Engineer: How does an antibody grip a mostly helical surface that mixes greasy side chains with amides and charges? It must cover the nonpolar patches without stranding polar groups away from water. That is the problem on Drosophila PDZ domain-containing protein 8 (Pdzd8).

The target sequence is: HQESLRRASALVSLNFVMQFLFHEFKNSNRVRKWFYRKLSIELDELISKTTTGKLLDKLTIKELELGDQFPDVKSLSVHNVELDKDEQRIENLDLLLDINYVGNFTTSIDADMVLGKKGSITLRVKQLSGMARLQFTRKPYTHWSISFLGDPELILDIESKYQGRQMQSNITNLISNQIRKAVRRKHTLPNYKLRYKP

The starting antibody Fv is: VH: QVQLVQSGAEVKKPGASVKVSCKASGGTFSNYAIHWVRQAPGQGLEWIGYIIPLFGITYYNQKFKNRVTMTRDTSTSTAYMELSRLRSEDTAVYYCARGSYTDSGYEYFDYWGQGTTLTVSS VL: DIQMTQSPSSLSASVGDRVTITCKASQSVRYSGDSYMNWYQQKPGKAPKLLIYAASSLQSGVPSRFSGSGSGTDFTLTISPVQAEDFATYYCQQSYSDPYTFGAGTKLELK

Computed backbone of the complex, before any changes:
């Protein structure tokens, strides 16, 4: 009973510290540039890896707002720890996190299409929740990776425009479904892990 | 009233190609995915893939990826599916279907074409 | 790929009966509280017709004697009471992940 109270208190402290750091640094140029670079890489893959890329001349991130909250960690547990031969360094570390995000991350992306056509999408993340695996490993190189163990709960607000006019609700809903499927394909085990190198 | 009208029956030899059309009327064409589904004689339904006419985005079932091409002509509200290197196993009725989405983003096929019968025989 | 297992493969019924058709997905098709399961009716020589979407939502123009239930992996289509025009083949279909897949079908026949 005393051990579970200490673990609960540590988790509250962790969430408080992470929220504090988030609010102190969310508008820093370095943090914003890091997120712009990561999102730009994902957009470049979309253009180069799909037949849709032949219809797009350019995607431009017009807005990137990190929102008003950091993800809340509902639980954290160590799933696996492996040490090297000399037991001096962690070789592999698996953490399981139950996260809940309601911070309204927002991005706006403009598309310049062939024949001078223009589109835009504004996406806001209302909720992202699920059990995630955060893994540190030194093989094949030192990095962290994160993935969801199952499909996360993802609720999105999407506005979309084509040639300056608001798109109909069906096409906006279609875009939302495509984003959800992409998250499932790229960020949910066993399909894919997002790797992060410190 | 939304209606999908498909092109007529086709008879082809193995190794040939077929292009089936699906013309939409009575509603907005560009904003809805057009899916293609086939049904071999006495068999169930098999999903081939879709095209999103507004953007020209396509996704193909891996079973058909090297043999299927989907296109559209927004000026005529018509979607097309071309299947190449035909085999006798491709004998089936080919349907187009309109994908509609709920506010929560789940897709269902609310309108279907009448089907196009393809016979592949030597 | 998500496999959809329907049972029974066929059944016989009289007009006025209550019939139940089941569909089991090989993995959960539930996302954000909703299940990505649709039901279609197909009569011989005709295209499929949507009956139920999102597991339990009745399509416009479909009689209320059709109902859908279930969540996650286990789904049920119920017809009560069966009418003469209901003798057809019924398919479940998941729209959760690509490729979309259908059950093998359940043929409802007049007894």
């Amino acid at each position: 009973h005393q051990e579970s109270l200490r673990r609960a208190s540590a988790l509250v402290s962790l969430n408080f510290v992470m929220q504090f750091l988030f609010h102190e640094f969310k508008n820093s140029n370095r943090v914003r540039k890091w997120f712009y670079r990561k999102l730009s890489i994902e957009l470049d893959e979309l253009i180069s890896k799909t037949t849709t890329g032949k219809l797009l001349d350019k995607l431009t991130i017009k807005e990137l707002e990190l929102g008003d909250q950091f993800p809340d960690v509902k639980s954290l547990s160590v799933h696996n720890v492996e040490l090297d031969k000399d037991e001096q360094r962690i070789e592999n570390l698996d953490l399981l996190l139950d996260i809940n995000y309601v911070g309204n991350f927002t991005t706006s992306i403009d598309a310049d299409m062939v024949l001078g056509k223009k589109g835009s999408i504004t996406l806001r993340v209302k909720q992202l929740s699920g059990m995630a695996r955060l893994q540190f490993t030194r093989k094949p190189y030192t990095h962290w990776s994160i993935s969801f163990l199952g499909d996360p709960e993802l609720i999105l607000d999407i506005e979309s425009k084509y040639q300056g006019r608001q798109m109909q609700s069906n096409i906006t809903n279609l875009i939302s479904n495509q984003i959800r499927k992409a998250v499932r394909r790229k960020h949910t085990l066993p399909n894919y892990k997002l790797r992060y190198k410190p | 009233q939304v209606q999908l009208v498909q092109s007529g029956a086709e008879v082809k030899k193995p190794g040939a190609s077929v292009k089936v059309s699906c013309k939409a009327s009575g509603g907005t064409f560009s904003n809805y995915a057009i899916h293609w589904v086939r049904q071999a004689p006495g068999q169930g339904l098999e999903w081939i893939g879709y095209i999103i006419p507004l953007f020209g985005i396509t996704y193909y079932n891996q079973k058909f990826k090297n043999r299927v091409t989907m296109t559209r002509d927004t000026s005529t509200s018509t979607a097309y599916m071309e299947l190449s290197r035909l085999r006798s196993e491709d004998t089936a009725v080919y349907y187009c279907a309109r994908g509609s989405y709920t506010d929560s983003g789940y897709e269902y096929f609310d309108y279907w074409g009448q089907g196009t019968t393809l016979t592949v025989s030597s | 790929d998500i496999q959809m297992t329907q049972s029974p493969s066929s059944l016989s019924a009289s007009v006025g009966d209550r019939v139940t058709i089941t569909c089991k997905a090989s993995q959960s098709v539930r996302y954000s509280g909703d299940s990505y399961m649709n039901w279609y009716q197909q009569k011989p020589g005709k295209a499929p017709k949507l009956l139920i979407y999102a597991a339990s939502s009745l399509q416009s123009g479909v009689p209320s004697r059709f109902s859908g239930s279930g969540s996650g992996t286990d789904f049920t289509l119920t017809i009560s009471p069966v009418q003469a025009e209901d003798f057809a083949t019924y398919y479940c279909q998941q729209s959760y992940s690509d490729p979309y897949t259908f059950g093998a079908g359940t043929k409802l026949e007049l007894k």

Analyst: Every structure and binding effect we discuss is computed, not measured. Numbering is sequential along each chain. H: and L: mark the antibody's heavy and light chains, and target residues have no prefix. The starting design, our first lead, has no reliable modelled pose.

Engineer: Step one changes H:Tyr59 to Glu in CDR-H2, H:Asp103 to Ser in CDR-H3 and L:Arg30 to Ser in CDR-L1. What happens?

Analyst: It fares as poorly as the start in the prediction, so nothing is kept. Neither design docks convincingly enough to interpret contacts.

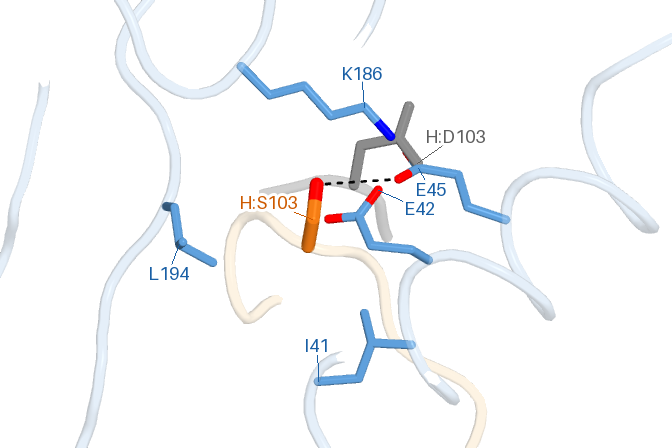
H:Asp103 to Ser near Glu42, Glu45 and Lys186, with the old binder overlaid on the new pose, the old side chain gray, the new orange and target residues blue. Here and below, any dashes link polar atoms that lie close in one sampled model; the description keeps to bonds found in a majority of the models.

Engineer: And H:Asp103 to Ser alone?

Analyst: The computed result is equally poor, and the start remains the current lead. Removing that charge is not enough to define a pose.

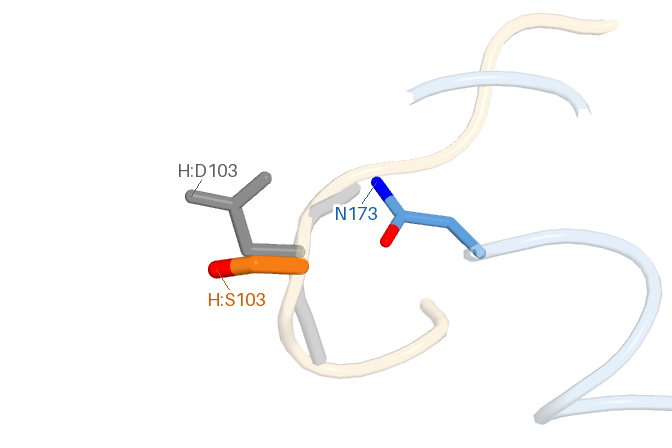
H:Asp103 to Ser, shown with Asn173.

Engineer: Suppose it comes with H:Phe55 to Trp and H:Ile57 to Phe in CDR-H2, L:Tyr31 to Phe in CDR-L1, and L:Ala54 to Asp in CDR-L2?

Analyst: That is predicted to improve binding greatly, and all five mutations carry forward. A credible pose appears, with H:Trp55 against Met113, Met167, Ile171 and Ile175. L:Phe31 nestles among Pro152, Leu154, Arg180, Val183 and Arg184, its backbone hydrogen-bonding to Asp151. H:Phe57 only grazes Thr50 and Leu55, H:Ser103 brushes Asn173, and L:Asp54 makes no lasting contact.

A ring without a hydroxyl may suit the nonpolar side chains and arginine stems around L:Phe31, but no single mutation can take the credit.

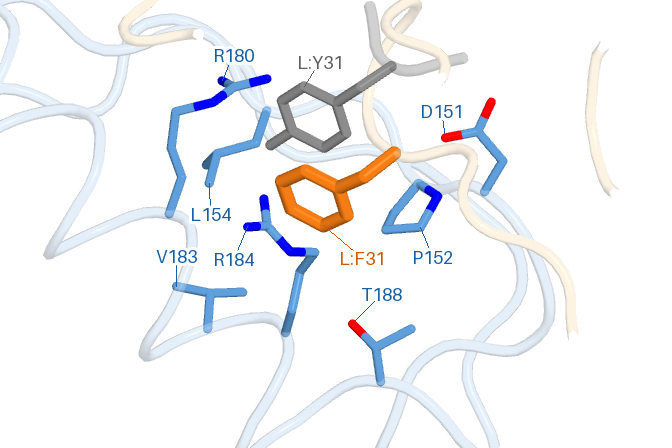
L:Tyr31 to Phe, shown with Pro152, Leu154, Arg180, Val183 and Arg184.

Engineer: What about H:Asn31 to Ser in CDR-H1, H:Leu54 to Ile in CDR-H2 and L:Ser57 to Asn in CDR-L2?

Analyst: They come out about level in the prediction and are dropped. Serine keeps the backbone bond to Asn170 and contact with Ile171, trading a hydrogen bond to Gln168 for another to Asn170. H:Ile54 meets Ile171 more lightly, and L:Asn57, like the serine before it, has no steady partner. Elsewhere, new packing against Leu174 and Gln178 may offset losses that include L:Asp98's salt bridge to Lys181.

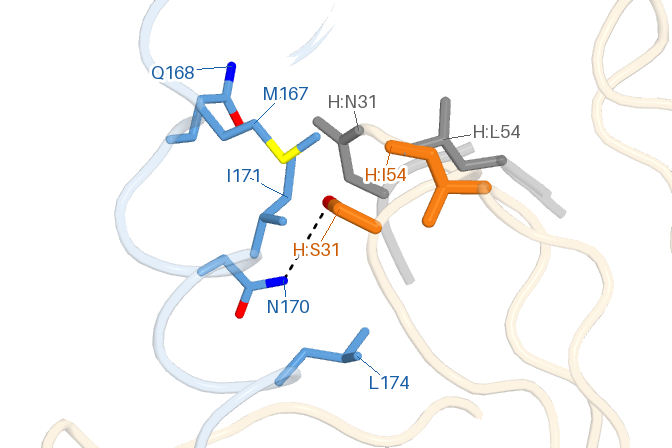
H:Asn31 to Ser and H:Leu54 to Ile, shown with Gln168, Asn170 and Ile171.

Engineer: How do H:Phe57 to Ile and H:Thr58 to Pro fare in CDR-H2?

Analyst: They are predicted to be tolerated, without gain, so the current lead stays. Isoleucine rests against Thr51, Thr52 and Leu55, where phenylalanine made only glancing contact, and proline skims Thr51 instead of Thr52. H:Tyr59 gains a hydrogen bond to Thr52 while H:Asn31 loses one to Gln168. An aromatic ring seems optional at H:57.

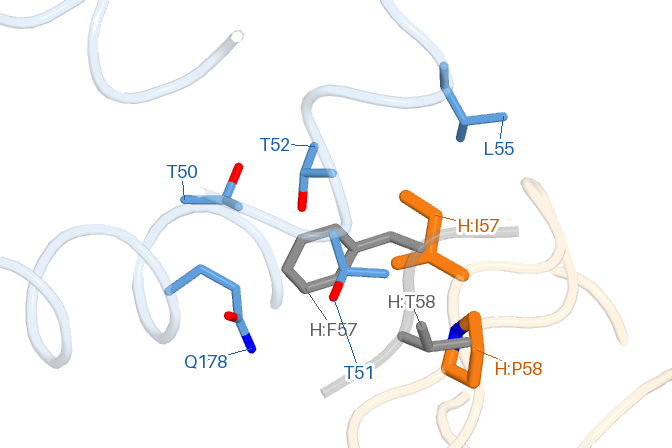
H:Phe57 to Ile and H:Thr58 to Pro, shown with Thr51, Thr52 and Leu55.

Engineer: The next step takes H:Tyr101 to Leu and H:Ser104 to Trp in CDR-H3, plus L:Phe31 to Gln. The result?

Analyst: The calculation strongly disfavors it, and it is discarded. The pose becomes unreliable. In the current lead, H:Tyr101 lies across Asn173, Leu174 and Asn177, H:Ser104 makes a backbone bond to Ser176, and L:Phe31 occupies its largely nonpolar niche. Losing either ring or adding tryptophan's bulk could be responsible.

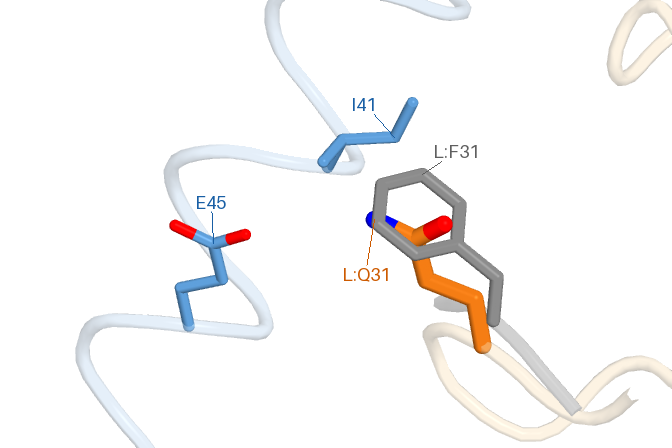
L:Phe31 to Gln near Ile41 and Glu45, with the old binder overlaid on the new pose.

Engineer: What does L:Ser97 to Asp do in CDR-L3?

Analyst: It is computed to be slightly favorable and joins the current lead. Serine had no consistent partner, whereas aspartate forms a salt bridge with Arg185. As the only mutation, it earns the credit, probably by complementing this positively charged stretch of helix.

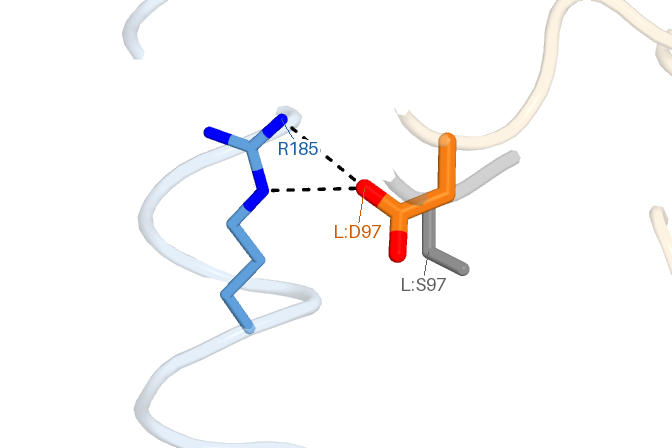
L:Ser97 to Asp, shown with Arg185.

Engineer: Then H:Leu54 to Ile and H:Tyr59 to Asn, with H:Thr102 to Asp in CDR-H3?

Analyst: Predicted binding hardly changes, and none is retained. Isoleucine keeps leucine's contact with Tyr162 but exchanges Ile171 for Met167. Either residue at H:59 merely brushes Arg185. H:102 still bonds to Asn173 through its backbone, which may explain why its side chain matters little.

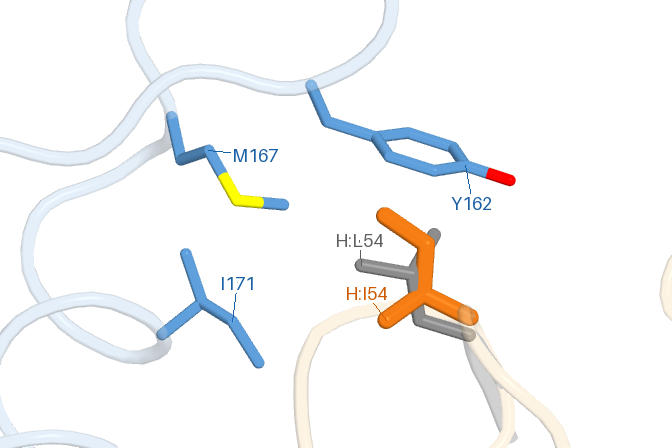
H:Leu54 to Ile, shown with Tyr162, Met167 and Ile171.

Engineer: What if H:Asn31 to Ser and H:Leu54 to Ile accompany H:Gly99 to Ala in CDR-H3?

Analyst: The set is computed to be roughly neutral, leaving the current lead in place. Serine preserves the hydrogen bonds to Gln168 and Asn170 but gives up asparagine's packing. Isoleucine still meets Tyr162 and Ile171, and alanine, like glycine, scarcely reaches Asn170. H:Thr28 picks up Gln168 while H:Trp55 loses Met113, so gains and losses may cancel.

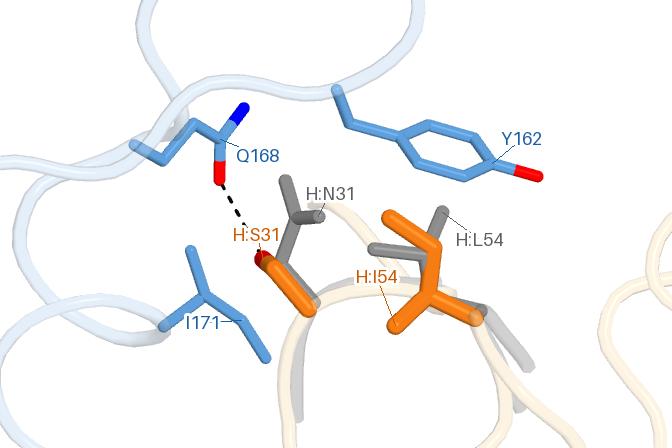
H:Asn31 to Ser and H:Leu54 to Ile, shown with Tyr162, Gln168 and Ile171.

Engineer: And H:Thr58 to Asn, H:Thr102 to Asn and H:Ser104 to Gln?

Analyst: These are predicted to be tolerated, with no advantage, and are left out. H:58 loses the current lead's backbone bond to Thr51. H:102 and H:104 keep theirs, to Asn173 and, in this lead, Arg180. Main-chain bonds can survive a side-chain swap if the loop holds its shape.

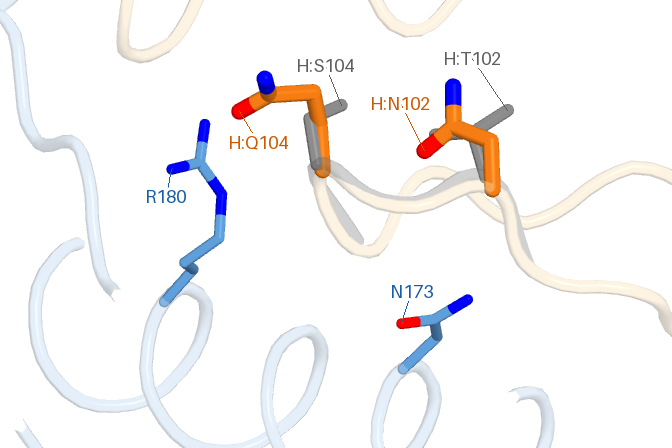
H:Ser104 to Gln and H:Thr102 to Asn, shown with Asn173 and Arg180.

Engineer: How does H:Thr102 to Asp do by itself?

Analyst: It roughly ties in the prediction, so threonine stays. The backbone bond to Asn173 persists, and the new charge finds no salt bridge. H:Leu54 loses contact with Tyr162 and H:Trp55 with Ile175, at no evident cost.

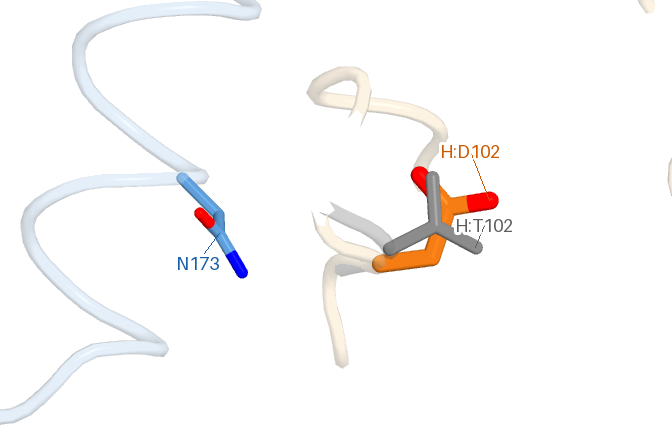
H:Thr102 to Asp, shown with Asn173.

Engineer: And just the pair, H:Asn31 to Ser and H:Leu54 to Ile?

Analyst: It comes out slightly behind in the prediction and is set aside. Serine retains the hydrogen bonds but no longer packs against Gln168, and isoleucine loses Ile171. Farther away, L:Asp34 loses its salt bridge to Arg180, though L:Ser32 gains a hydrogen bond there. Thinner packing may contribute, but this pair is neutral alongside other mutations, so the cause is uncertain.

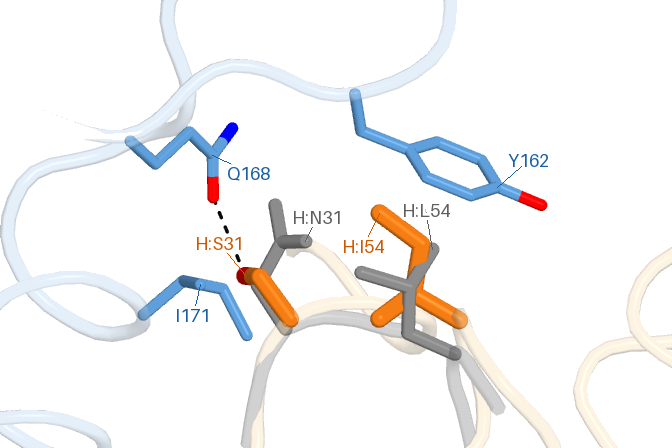
H:Asn31 to Ser and H:Leu54 to Ile, with Tyr162, Gln168 and Ile171 drawn.

Engineer: What follows from H:Ala33 to Val in CDR-H1 with H:Trp55 to Phe?

Analyst: This step is predicted to be advantageous and becomes the current lead. Valine presses against Leu174, which alanine hardly reached. Phenylalanine gives up Ile175 but keeps Met113, Tyr162, Met167 and Ile171, while H:Phe57 settles against Leu55. Valine's extra methyl groups plausibly fill a gap, though the smaller ring may also fit better, and their effects are not separated.

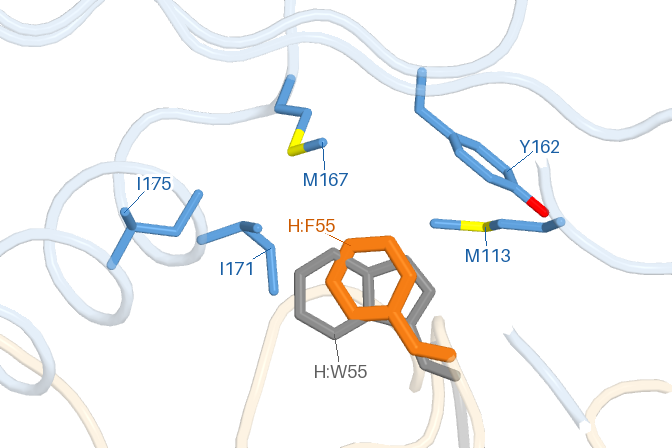
H:Trp55 to Phe, shown with Met113, Tyr162, Met167, Ile171 and Ile175.

Engineer: What about H:Gly105 to Tyr in CDR-H3?

Analyst: The calculation has no real preference, and glycine remains. Tyrosine keeps the backbone bond to Asn177, leans on Arg180 and hydrogen-bonds to the backbone of Leu156. Among other shifts, H:Tyr101 loses its packing with Asn177 and H:Phe57 with Leu55, possibly cancelling the gain.

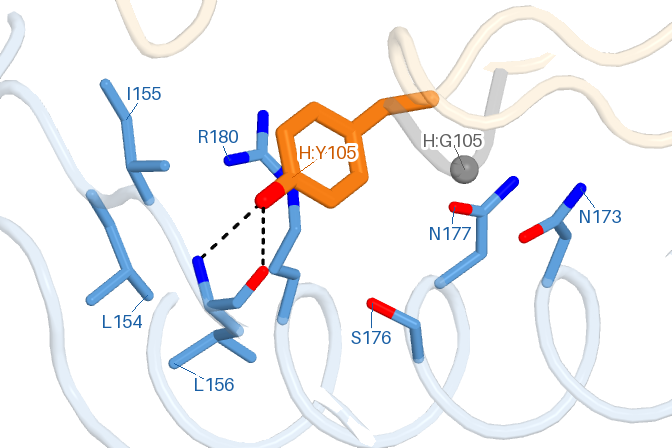
H:Gly105 to Tyr, shown with Leu156, Asn177 and Arg180.

Engineer: Which design is best overall?

Analyst: The one carrying H:Ala33 to Val, H:Ile57 to Phe, H:Asp103 to Ser, L:Tyr31 to Phe, L:Ala54 to Asp and L:Ser97 to Asp, with H:55 back at its original phenylalanine. It comes out far ahead of the start in the prediction, with a confidently modelled interface.

Its sequence is: VH: QVQLVQSGAEVKKPGASVKVSCKASGGTFSNYVIHWVRQAPGQGLEWIGYIIPLFGFTYYNQKFKNRVTMTRDTSTSTAYMELSRLRSEDTAVYYCARGSYTSSGYEYFDYWGQGTTLTVSS VL: DIQMTQSPSSLSASVGDRVTITCKASQSVRFSGDSYMNWYQQKPGKAPKLLIYDASSLQSGVPSRFSGSGSGTDFTLTISPVQAEDFATYYCQQSYDDPYTFGAGTKLELK

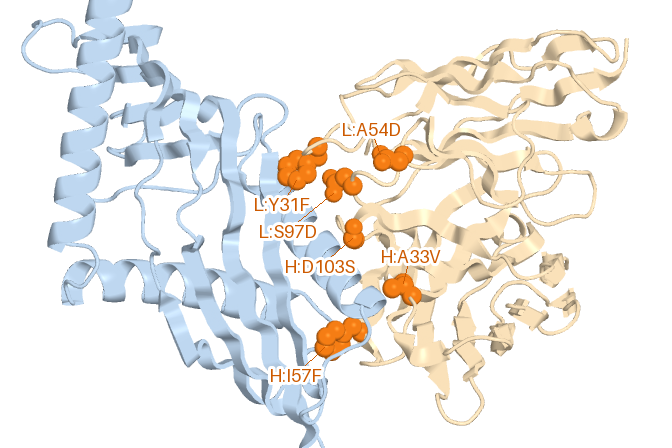
The whole final complex, with the target pale blue, the binder pale orange and side chains that differ from the start as orange spheres.

Engineer: So what does this target want from a binder?

Analyst: The predictions favor nonpolar anchors with matched charges nearby. H:Phe55 and H:Leu54 cover the patch around Tyr162 and Ile171, H:Val33 and H:Tyr101 meet Leu174, and L:Phe31 sits by Pro152, Leu154 and Val183. Aspartates at L:34, L:97 and L:98 answer Arg180, Lys181 and Arg185, while L:Arg30 pairs with Asp151. H:102, H:104 and H:105 supply backbone hydrogen bonds and accept some substitutions without benefit.

Above all, the predictions argue against replacing the rings at H:101 and L:31 while putting tryptophan at H:104. They also give no reason to shorten H:Asn31 while swapping H:Leu54 for isoleucine, or to add bulk at H:105 merely for extra contacts.